A nanobody against the CS1 type fimbrial major subunit

The target was the CS1 type fimbrial major subunit of Enterobacterales, or possibly one domain of it: MLSLDKHAIFPALLLAGAMSSGQAAPVDSADLDIILNVPEPTQYVRLPDSWAGRVNTMIFDRAQRRFFLPVALLTLRNDSGGFSATLETAPELAGQETSIPLTVSVCGKRLSTTGATGVLTPDAHRGVPFACPVEIRSSAVPENQPPGDYSGVIVMKFSATS

The starting nanobody was this: DVQLVESGGGLVHPGGSLRLSCAASGRTFSIDRMGWFRQAPGKDREFVAAIILTVGFAYYADSVQGRFTISRDNDKNSVYLQMNSLKPEDTAVYYCAADDGLGDFDDPSGIDYWGRGTQVTVSS

This is the structural model for those sequences.
Amino acid sequence: MLSLDKHAIFPALLLAGAMSSGQAAPVDSADLDIILNVPEPTQYVRLPDSWAGRVNTMIFDRAQRRFFLPVALLTLRNDSGGFSATLETAPELAGQETSIPLTVSVCGKRLSTTGATGVLTPDAHRGVPFACPVEIRSSAVPENQPPGDYSGVIVMKFSATS
Amino acid sequence: DVQLVESGGGLVHPGGSLRLSCAASGRTFSIDRMGWFRQAPGKDREFVAAIILTVGFAYYADSVQGRFTISRDNDKNSVYLQMNSLKPEDTAVYYCAADDGLGDFDDPSGIDYWGRGTQVTVSS
């Protein structure tokens, strides 16, 4: 007599997913540290607790062949207006020989190292906390990506606008 | 690939409302954002609104903020644009657009998929 318990349900589901999977992740690890740099003390930007102070293992999307993190929400507040944001270094997962470039978007706007992204929140939210999605993902990873451990650090610098 | 089909365009008086719909079909798992652009006669195609499909976060061009609302129904692979307080300057062909989330959605050169467009005419 086969009876399902709570633990058997989860392992059985994982086995079914693994049996239907055509591709495993192309690397041994894909670990990301995410840091906020908020230099103005009168502004507030907060990562969700699920990301803060942790090494975040990126998930491989088999269908698109890309790494990503589940979307998380920043909490933002600026009494005087909105925010701009930049990346301090090029976003990537670095391996021993190669890297996997990443795209970082906040409030639907892609961040870069060279330019400040404009207003991330409308003026209507002045002085009111606002939640804003952060999306971190790679482009499609080629089939011949060298294996091994990949890691990176994302440093997002926020500045108040107006 | 992904196909986008718009509907709901038409003729309205200034101050009126329309609701546009866009249904995506095909390899819809490859898209992360959907939204709308518009092109008035003799002008460049311009961004109107976008929504991030996984979380429902919406953002808009300044010219339509507060008047237009984008929404999604992920079960139907569809997005909708509710257009209120329409003005003659909103007259354009409205295009549904989708991308994989890697670029800025407000740049038409980075869009992966386009619909064929639906005409919206606001006439006094």
């Amino acid at each position: 007599m086969l009876s399902l318990d709570k633990h058997a349900i989860f392992p059985a589901l994982l086995l079914a997913g693994a049996m239907s999977s055509g591709q495993a992740a192309p690397v041994d690890s894909a670990d990301l540290d995410i840091i906020l740099n908020v230099p103005e003390p009168t502004q507030y930007v907060r990562l969700p607790d699920s990301w803060a102070g942790r090494v975040n293992t990126m998930i491989f999307d088999r269908a698109q062949r890309r790494f990503f993190l589940p979307v998380a929400l920043l909490t933002l507040r600026n009494d005087s207006g909105g925010f701009s944001a930049t990346l301090e270094t090029a976003p990537e997962l670095a391996g021993q020989e190669t890297s996997i470039p990443l795209t970082v978007s906040v409030c639907g706007k892609r961040l870069s190292t060279t330019g400040a992204t404009g207003v991330l929140t409308p003026d209507a939210h002045r002085g009111v906390p606002f939640a804003c999605p952060v999306e971190i993902r790679s482009s499609a990873v080629p089939e011949n990506q060298p294996p091994g451990d990949y890691s990176g650090v994302i440093v997002m610098k926020f500045s108040a606008t107006s | 690939d992904v196909q986008l089909v718009e509907s709901g365009g038409g003729l309205v008086h200034p101050g009126g409302s329309l609701r546009l719909s866009c249904a995506a079909s095909g390899r819809t798992f490859s898209i992360d954002r959907m939204g709308w652009f518009r092109q008035a006669p003799g002008k460049d195609r311009e961004f109107v609104a976008a929504i991030i499909l996984t979380v429902g976060f919406a953002y808009y061009a300044d010219s339509v903020q507060g008047r237009f609302t984008i929404s999604r129904d992920n079960d139907k692979n569809s997005v909708y644009l509710q257009m209120n307080s329409l003005k003659p300057e909103d007259t354009a062909v409205y295009y549904c657009a989708a991308d994989d989330g890697l670029g800025d959605f407000d740049d038409p050169s980075g869009i992966d998929y386009w619909g064929r467009g639906t005409q919206v005419t606001v006439s006094s």

Let us begin with the site, numbering each chain sequentially rather than by an antibody scheme. The target offered charged side chains at R66, E135 and R137 on its strands, and at K109 and R110 in a loop. It also had less polar surface at V71, C107, F130, C132 and P133.

The nanobody met that less polar surface with CDR2, through V55 and F57. Its D32 in CDR1 formed a salt bridge with target R137, while D100 and D106 in CDR3 paired with target R66 and K109, respectively. Every structure here, and every gain, loss or tie, was computed rather than measured. Each variant was made from the best design so far, which I will call the incumbent.

1. The first variant changed F to L at position 57 and D to G at position 104, and was predicted to weaken binding greatly. Binder F57 had rested against target C107, C132 and P133, and binder D104 had hydrogen-bonded to the backbone of target R110. The variant could not be placed reliably. Leucine offers less flat surface and glycine has no side chain, so either could have been responsible.

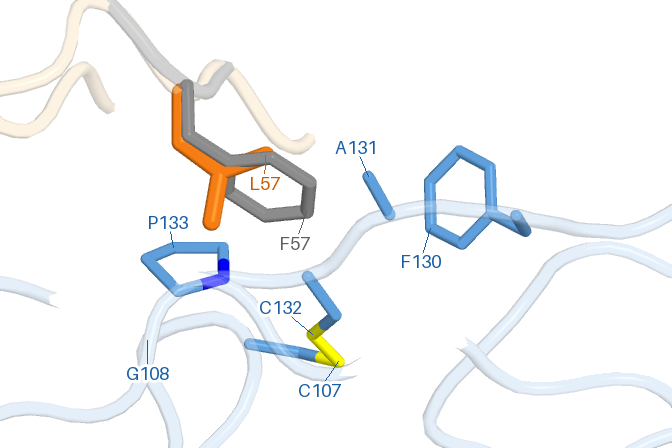
F to L at binder position 57, overlaid on the incumbent's pose near target C107, C132 and P133, with the old side chain gray, the new one orange and target residues blue. Only one of the repeated predictions is pictured each time, with dashes for its possible hydrogen bonds; the discussion ignores those that don't recur across predictions.

2. Next came F to S at position 29, I to V at position 52 and F to L at position 57. This variant scored far below the incumbent. Binder F29 had made a backbone hydrogen bond to target Q64, and binder I52 had lain against target E135. All three side chains shrank, which suggested lost packing, but no dependable structure emerged to check this.

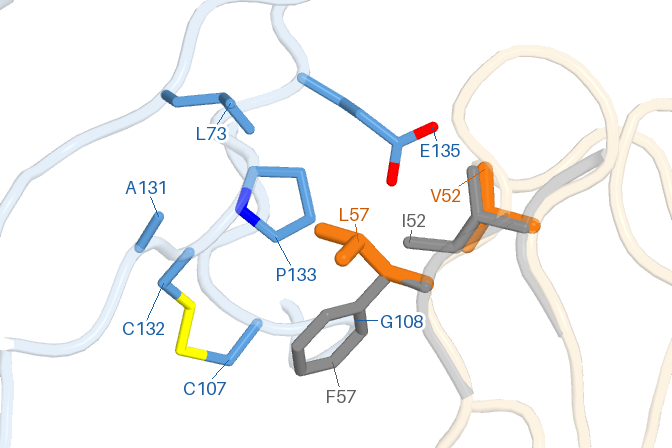
I to V at position 52 and F to L at position 57, overlaid on the incumbent's pose near target C107, P133 and E135.

3. Changing D to Q at position 32 and I to Y at position 52 was predicted to impair binding severely. Glutamine lacks the charge that had paired with target R137, and tyrosine may have been too bulky beside target E135. With the variant's position unresolved, both explanations remained inferences.

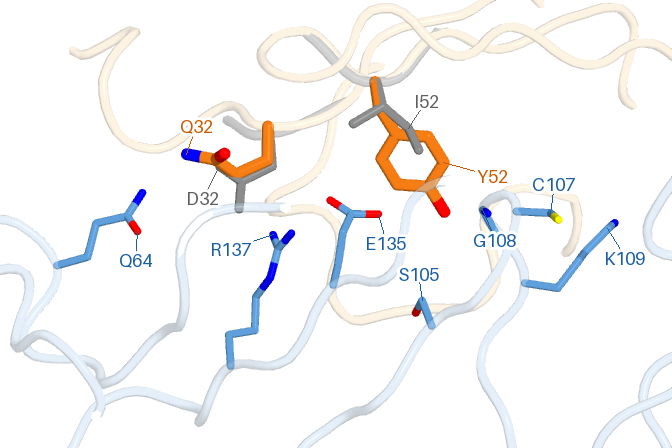
D to Q at position 32 and I to Y at position 52, overlaid on the incumbent's pose near target E135 and R137.

4. With F to Y at position 57 and L to P at position 102, predicted affinity decreased. The tyrosine kept target C132 and P133 but lost C107. The proline kept target R137, exchanged R66 for E135 and made a backbone hydrogen bond to S105. Binder D100 also lost its salt bridge to target R66, perhaps because proline reshaped CDR3.

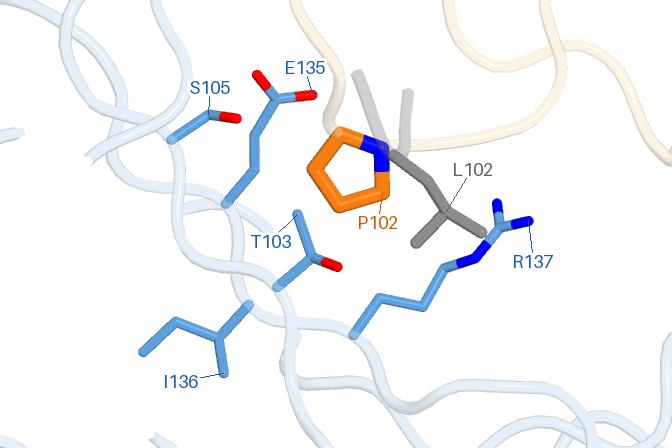
L to P at position 102 near target S105, E135 and R137, with the old binder overlaid on the new pose.

5. This variant combined L to S at position 102, G to D at position 110 and D to L at position 112. It scored about level with the incumbent, which was retained. Leucine 102 had leaned on target R66 and R137, whereas serine only grazed the target, and binder positions 110 and 112 made no lasting contact before or after. Binder R33 gained a salt bridge to target E135, and binder Y59 replaced F57 against target C107, which may have compensated.

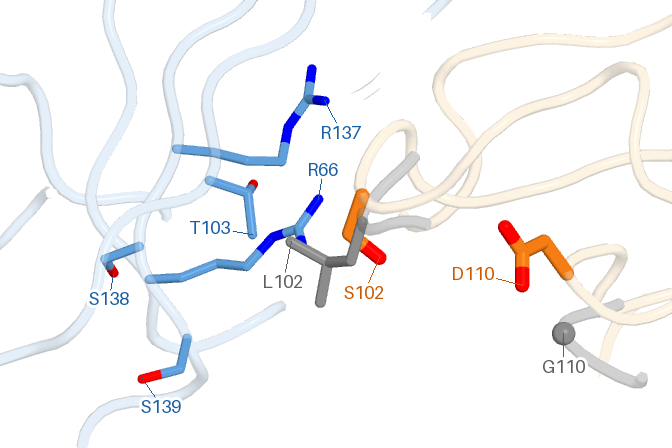
L to S at position 102 and G to D at position 110, shown with target R66, T103 and R137.

6. Pairing F to L at position 57 with D to F at position 104 was predicted to weaken binding sharply. No trustworthy complex resulted. Phenylalanine's side chain could not hydrogen-bond to target R110, and leucine again removed the ring beside target P133. Leucine 57 had now appeared in three large losses, making it a suspect, although it was never tested alone.

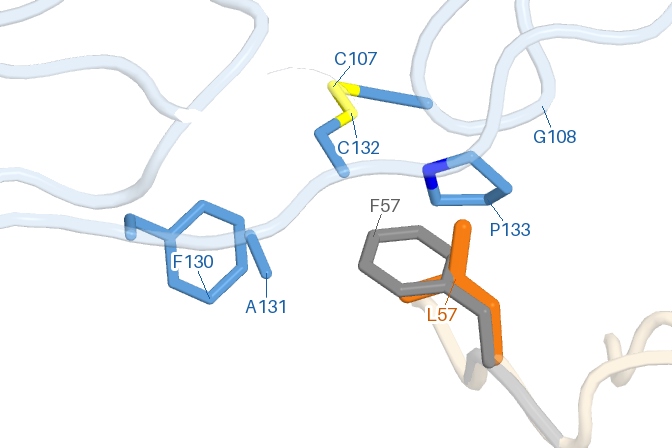
F to L at position 57, overlaid on the incumbent's pose near target C107, F130, C132 and P133.

7. The substitutions D to E at position 32 and I to A at position 52 were predicted to impair binding. The new contacts were uncertain. Glutamate kept the charge facing target R137 but lengthened its reach, while alanine removed most of the side chain that had touched target E135. Preserving the charge was evidently not enough in this pair.

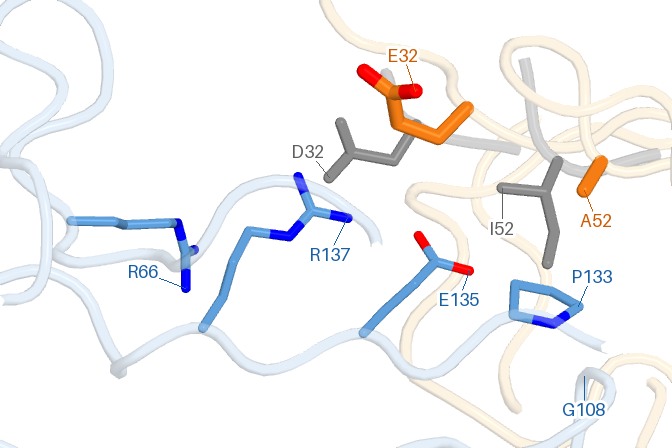
D to E at position 32 and I to A at position 52, shown with target P133, E135 and R137.

8. With F to N at position 29 and F to E at position 57, predicted affinity decreased steeply. The variant had no clear placement. Putting a carboxylate against the largely nonpolar target C107, C132 and P133 would plausibly be costly, though the substitution beside target Q64 may also have contributed.

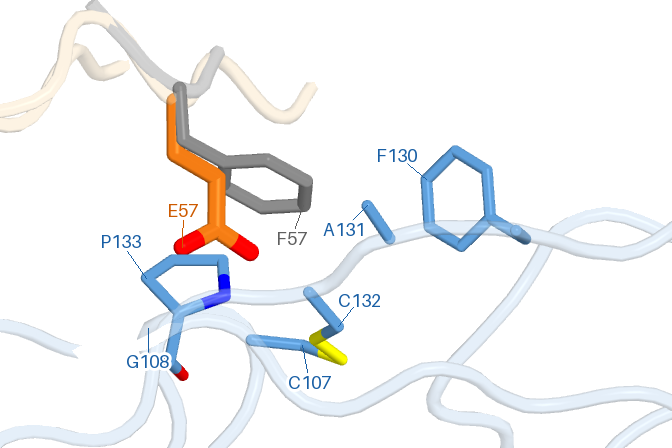
F to E at position 57, overlaid on the incumbent's pose near target C107, C132 and P133.

9. A variant carrying I to L at position 52 and L to A at position 102 scored far below the incumbent. The old residues had covered target E135, R66 and R137, and the new arrangement was unresolved. Since a small residue at 102 had been tolerated in variant 5, the altered branching at 52 seemed the likelier cause, though the accompanying substitutions differed.

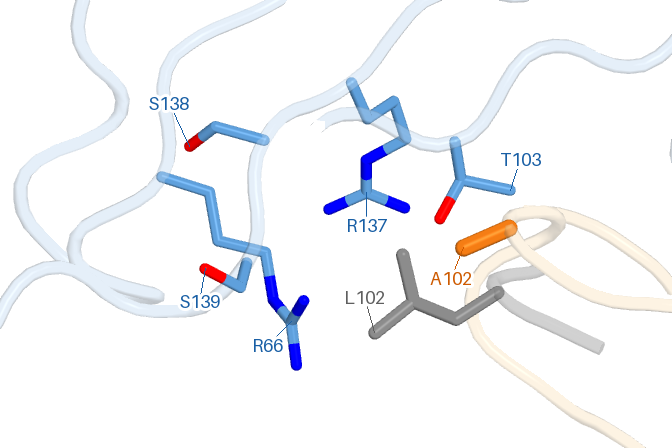
L to A at position 102, shown with target R66, T103 and R137.

10. Changing F to W at position 29 and D to Y at position 32 was predicted to weaken binding. Both side chains grew, one beside target Q64 and the other at the expense of the salt bridge to target R137. Crowding was possible, but the modelled complex was too uncertain to show it.

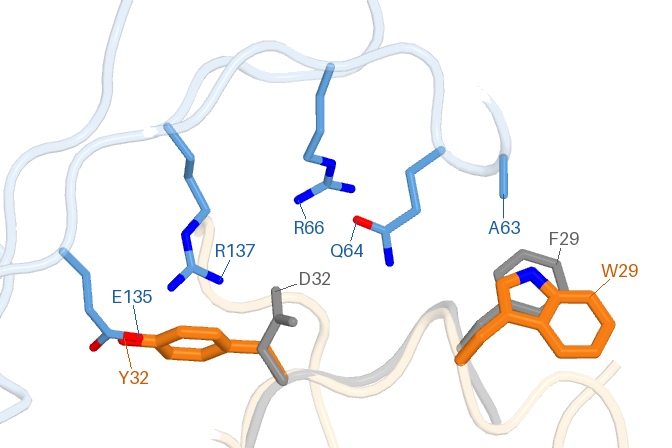
F to W at position 29 and D to Y at position 32, overlaid on the incumbent's pose near target Q64 and R137.

11. Then came D to N at position 104 and D to E at position 106. The pair was predicted to strengthen binding, and the variant became the incumbent. Binder N104 kept the hydrogen bond to the backbone of target R110 and also packed against that residue. Binder E106 likewise kept the salt bridge to target K109 and added packing. These conservative substitutions seemed to fit the loop more closely while preserving its polar contacts.

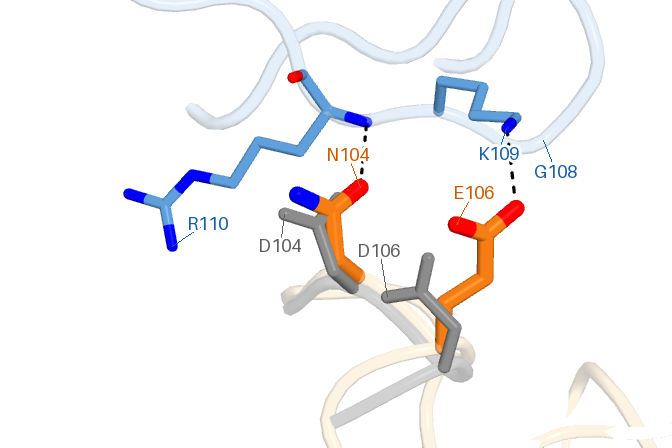
D to N at position 104 and D to E at position 106, shown with target G108, K109 and R110.

12. On that background, S to Q at position 30, L to S at position 102 and N to Q at position 104 were predicted to impair binding greatly. Binder S30 had only brushed target Q64, but binder L102 had packed against target R137 and S139, with backbone hydrogen bonds to T103 and R110. No reliable structure emerged. Serine 102 had been tolerated earlier, so either the context mattered or another substitution did, perhaps the longer amide at 104.

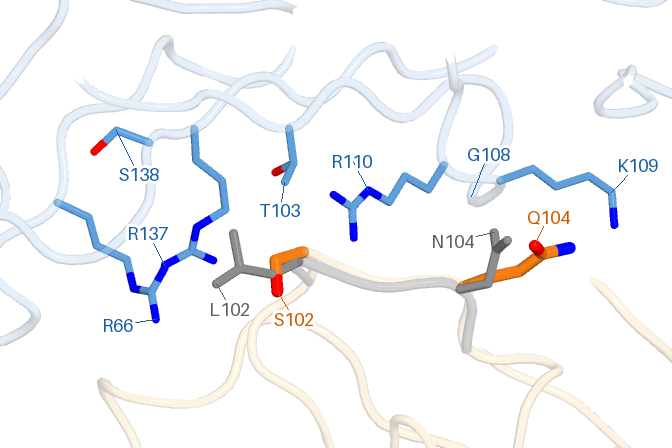
L to S at position 102 and N to Q at position 104, shown with target T103, R110 and R137.

13. With D to H at position 32 and G to D at position 103, predicted affinity increased, and both were carried forward. Binder H32 gave up the salt bridge to target R137, but lay against both E135 and R137 and hydrogen-bonded to E135, as suits a flat, polar ring. Binder D103 formed a salt bridge with target R110, which glycine had scarcely reached. Binder F57 also gained target F130, and binder L102 gained target T103. The credit could not be divided between the substitutions.

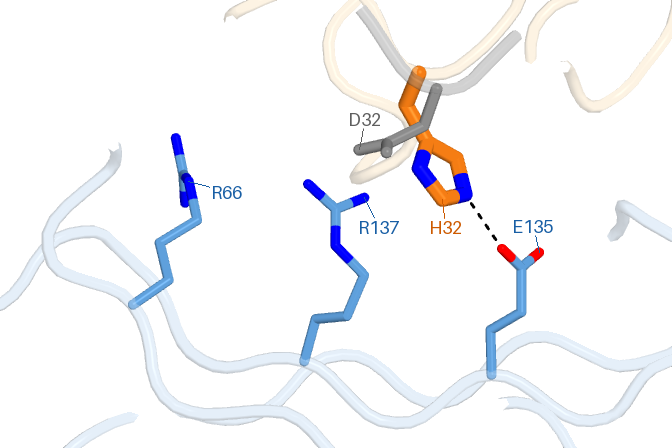
D to H at position 32, shown with target R66, E135 and R137.

14. The variant with H to I at position 32 and D to R at position 100 scored far below the incumbent. Binder D100 had made a salt bridge to target R66 and a backbone hydrogen bond to R137. An arginine there would probably repel both, and isoleucine could not replace histidine's hydrogen bond to target E135. The new geometry was too uncertain to confirm either effect.

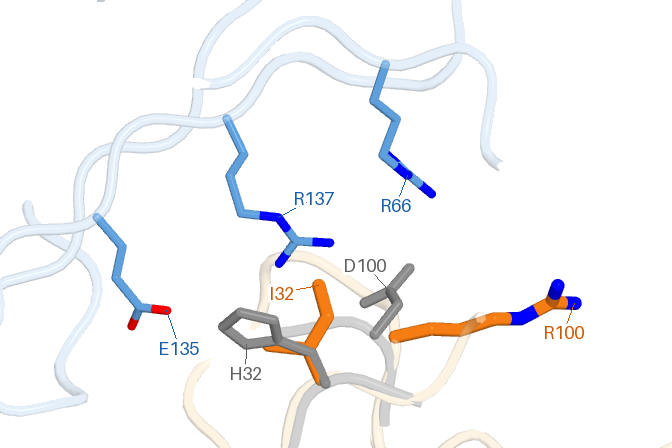
H to I at position 32 and D to R at position 100, overlaid on the incumbent's pose near target R66, E135 and R137.

15. Substituting H to F at position 32 and D to F at position 100 was predicted to weaken binding greatly. Again the nanobody had no settled placement. No charge was reversed this time, which suggested that replacing the polar partners of target E135 and R66 with hydrophobic rings was damaging enough.

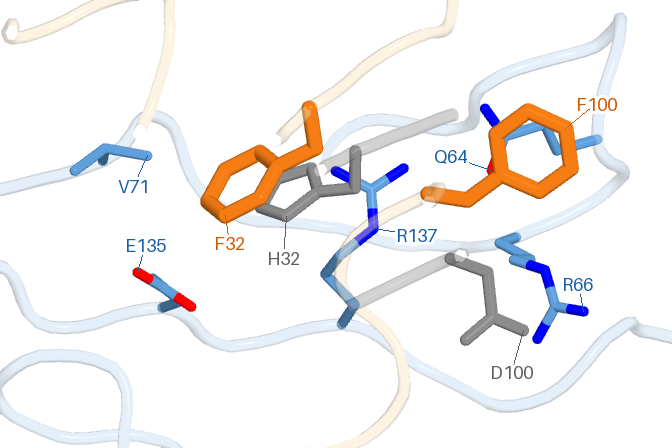
H to F at position 32 and D to F at position 100, shown with target R66, E135 and R137.

16. Together, F to H at position 29, T to I at position 54 and D to G at position 103 were predicted to improve binding, and all three were kept. Binder I54 packed against target V71, where threonine had made no stable contact. Binder H29 only skimmed target Q64, giving up the backbone hydrogen bond there and the packing on target A63. The salt bridge to target R110 disappeared, as did binder Y59's hydrogen bond to target G108. The new hydrophobic contact was the most visible explanation, but it was not isolated.

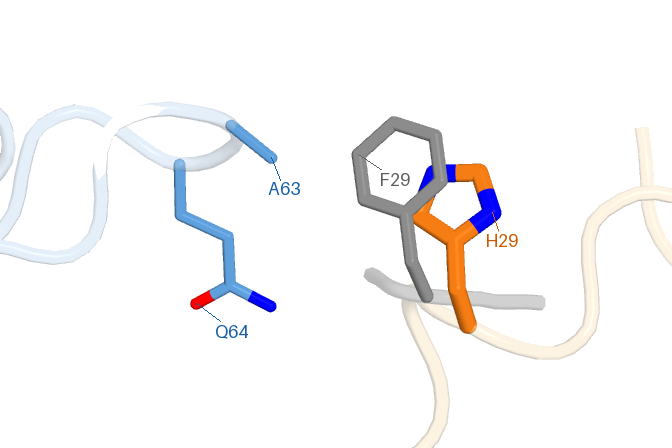
F to H at position 29, shown with target A63 and Q64.

Variant 16 was the best overall. It carried H29, H32, I54, N104 and E106, scored far above the starting design, and had a moderately confident predicted interface. Its sequence was: DVQLVESGGGLVHPGGSLRLSCAASGRTHSIHRMGWFRQAPGKDREFVAAIILIVGFAYYADSVQGRFTISRDNDKNSVYLQMNSLKPEDTAVYYCAADDGLGNFEDPSGIDYWGRGTQVTVSS

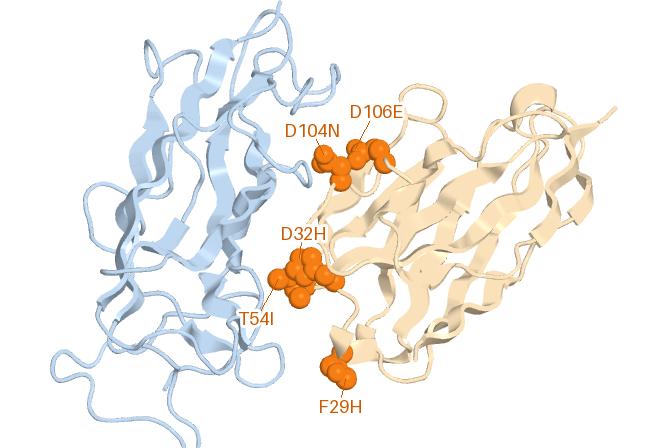
The whole final complex, with the target pale blue, the binder pale orange and side chains that differ from the start as orange spheres.

So what did this target want? Substitutions always came in groups, so the lessons for single positions remained inferences. In CDR2, the predictions favored hydrophobic coverage: I54 and V55 on target V71, I52 against target E135, and F57 across target C107, F130, C132 and P133. Every variant that replaced I52 or F57 scored lower, even with a similar side chain.

Around the target's charged residues, the predictions favored well-matched polar partners: H32 against target E135 and R137, N104 at the backbone of target R110, and E106 paired with target K109. They also favored keeping binder D100, whose backbone hydrogen bond to target R137 persisted in the final design, although its salt bridge to R66 did not. Binder R33 and Y59 contacted target G108 but were never varied.

Binder L102 supplied packing, though serine was tolerated once, and the contacts of binder F29 and D103 could be traded away. The predictions argued against disturbing I52 or F57, and against combining a hydrophobic residue at binder position 32 with a positive or aromatic one at position 100.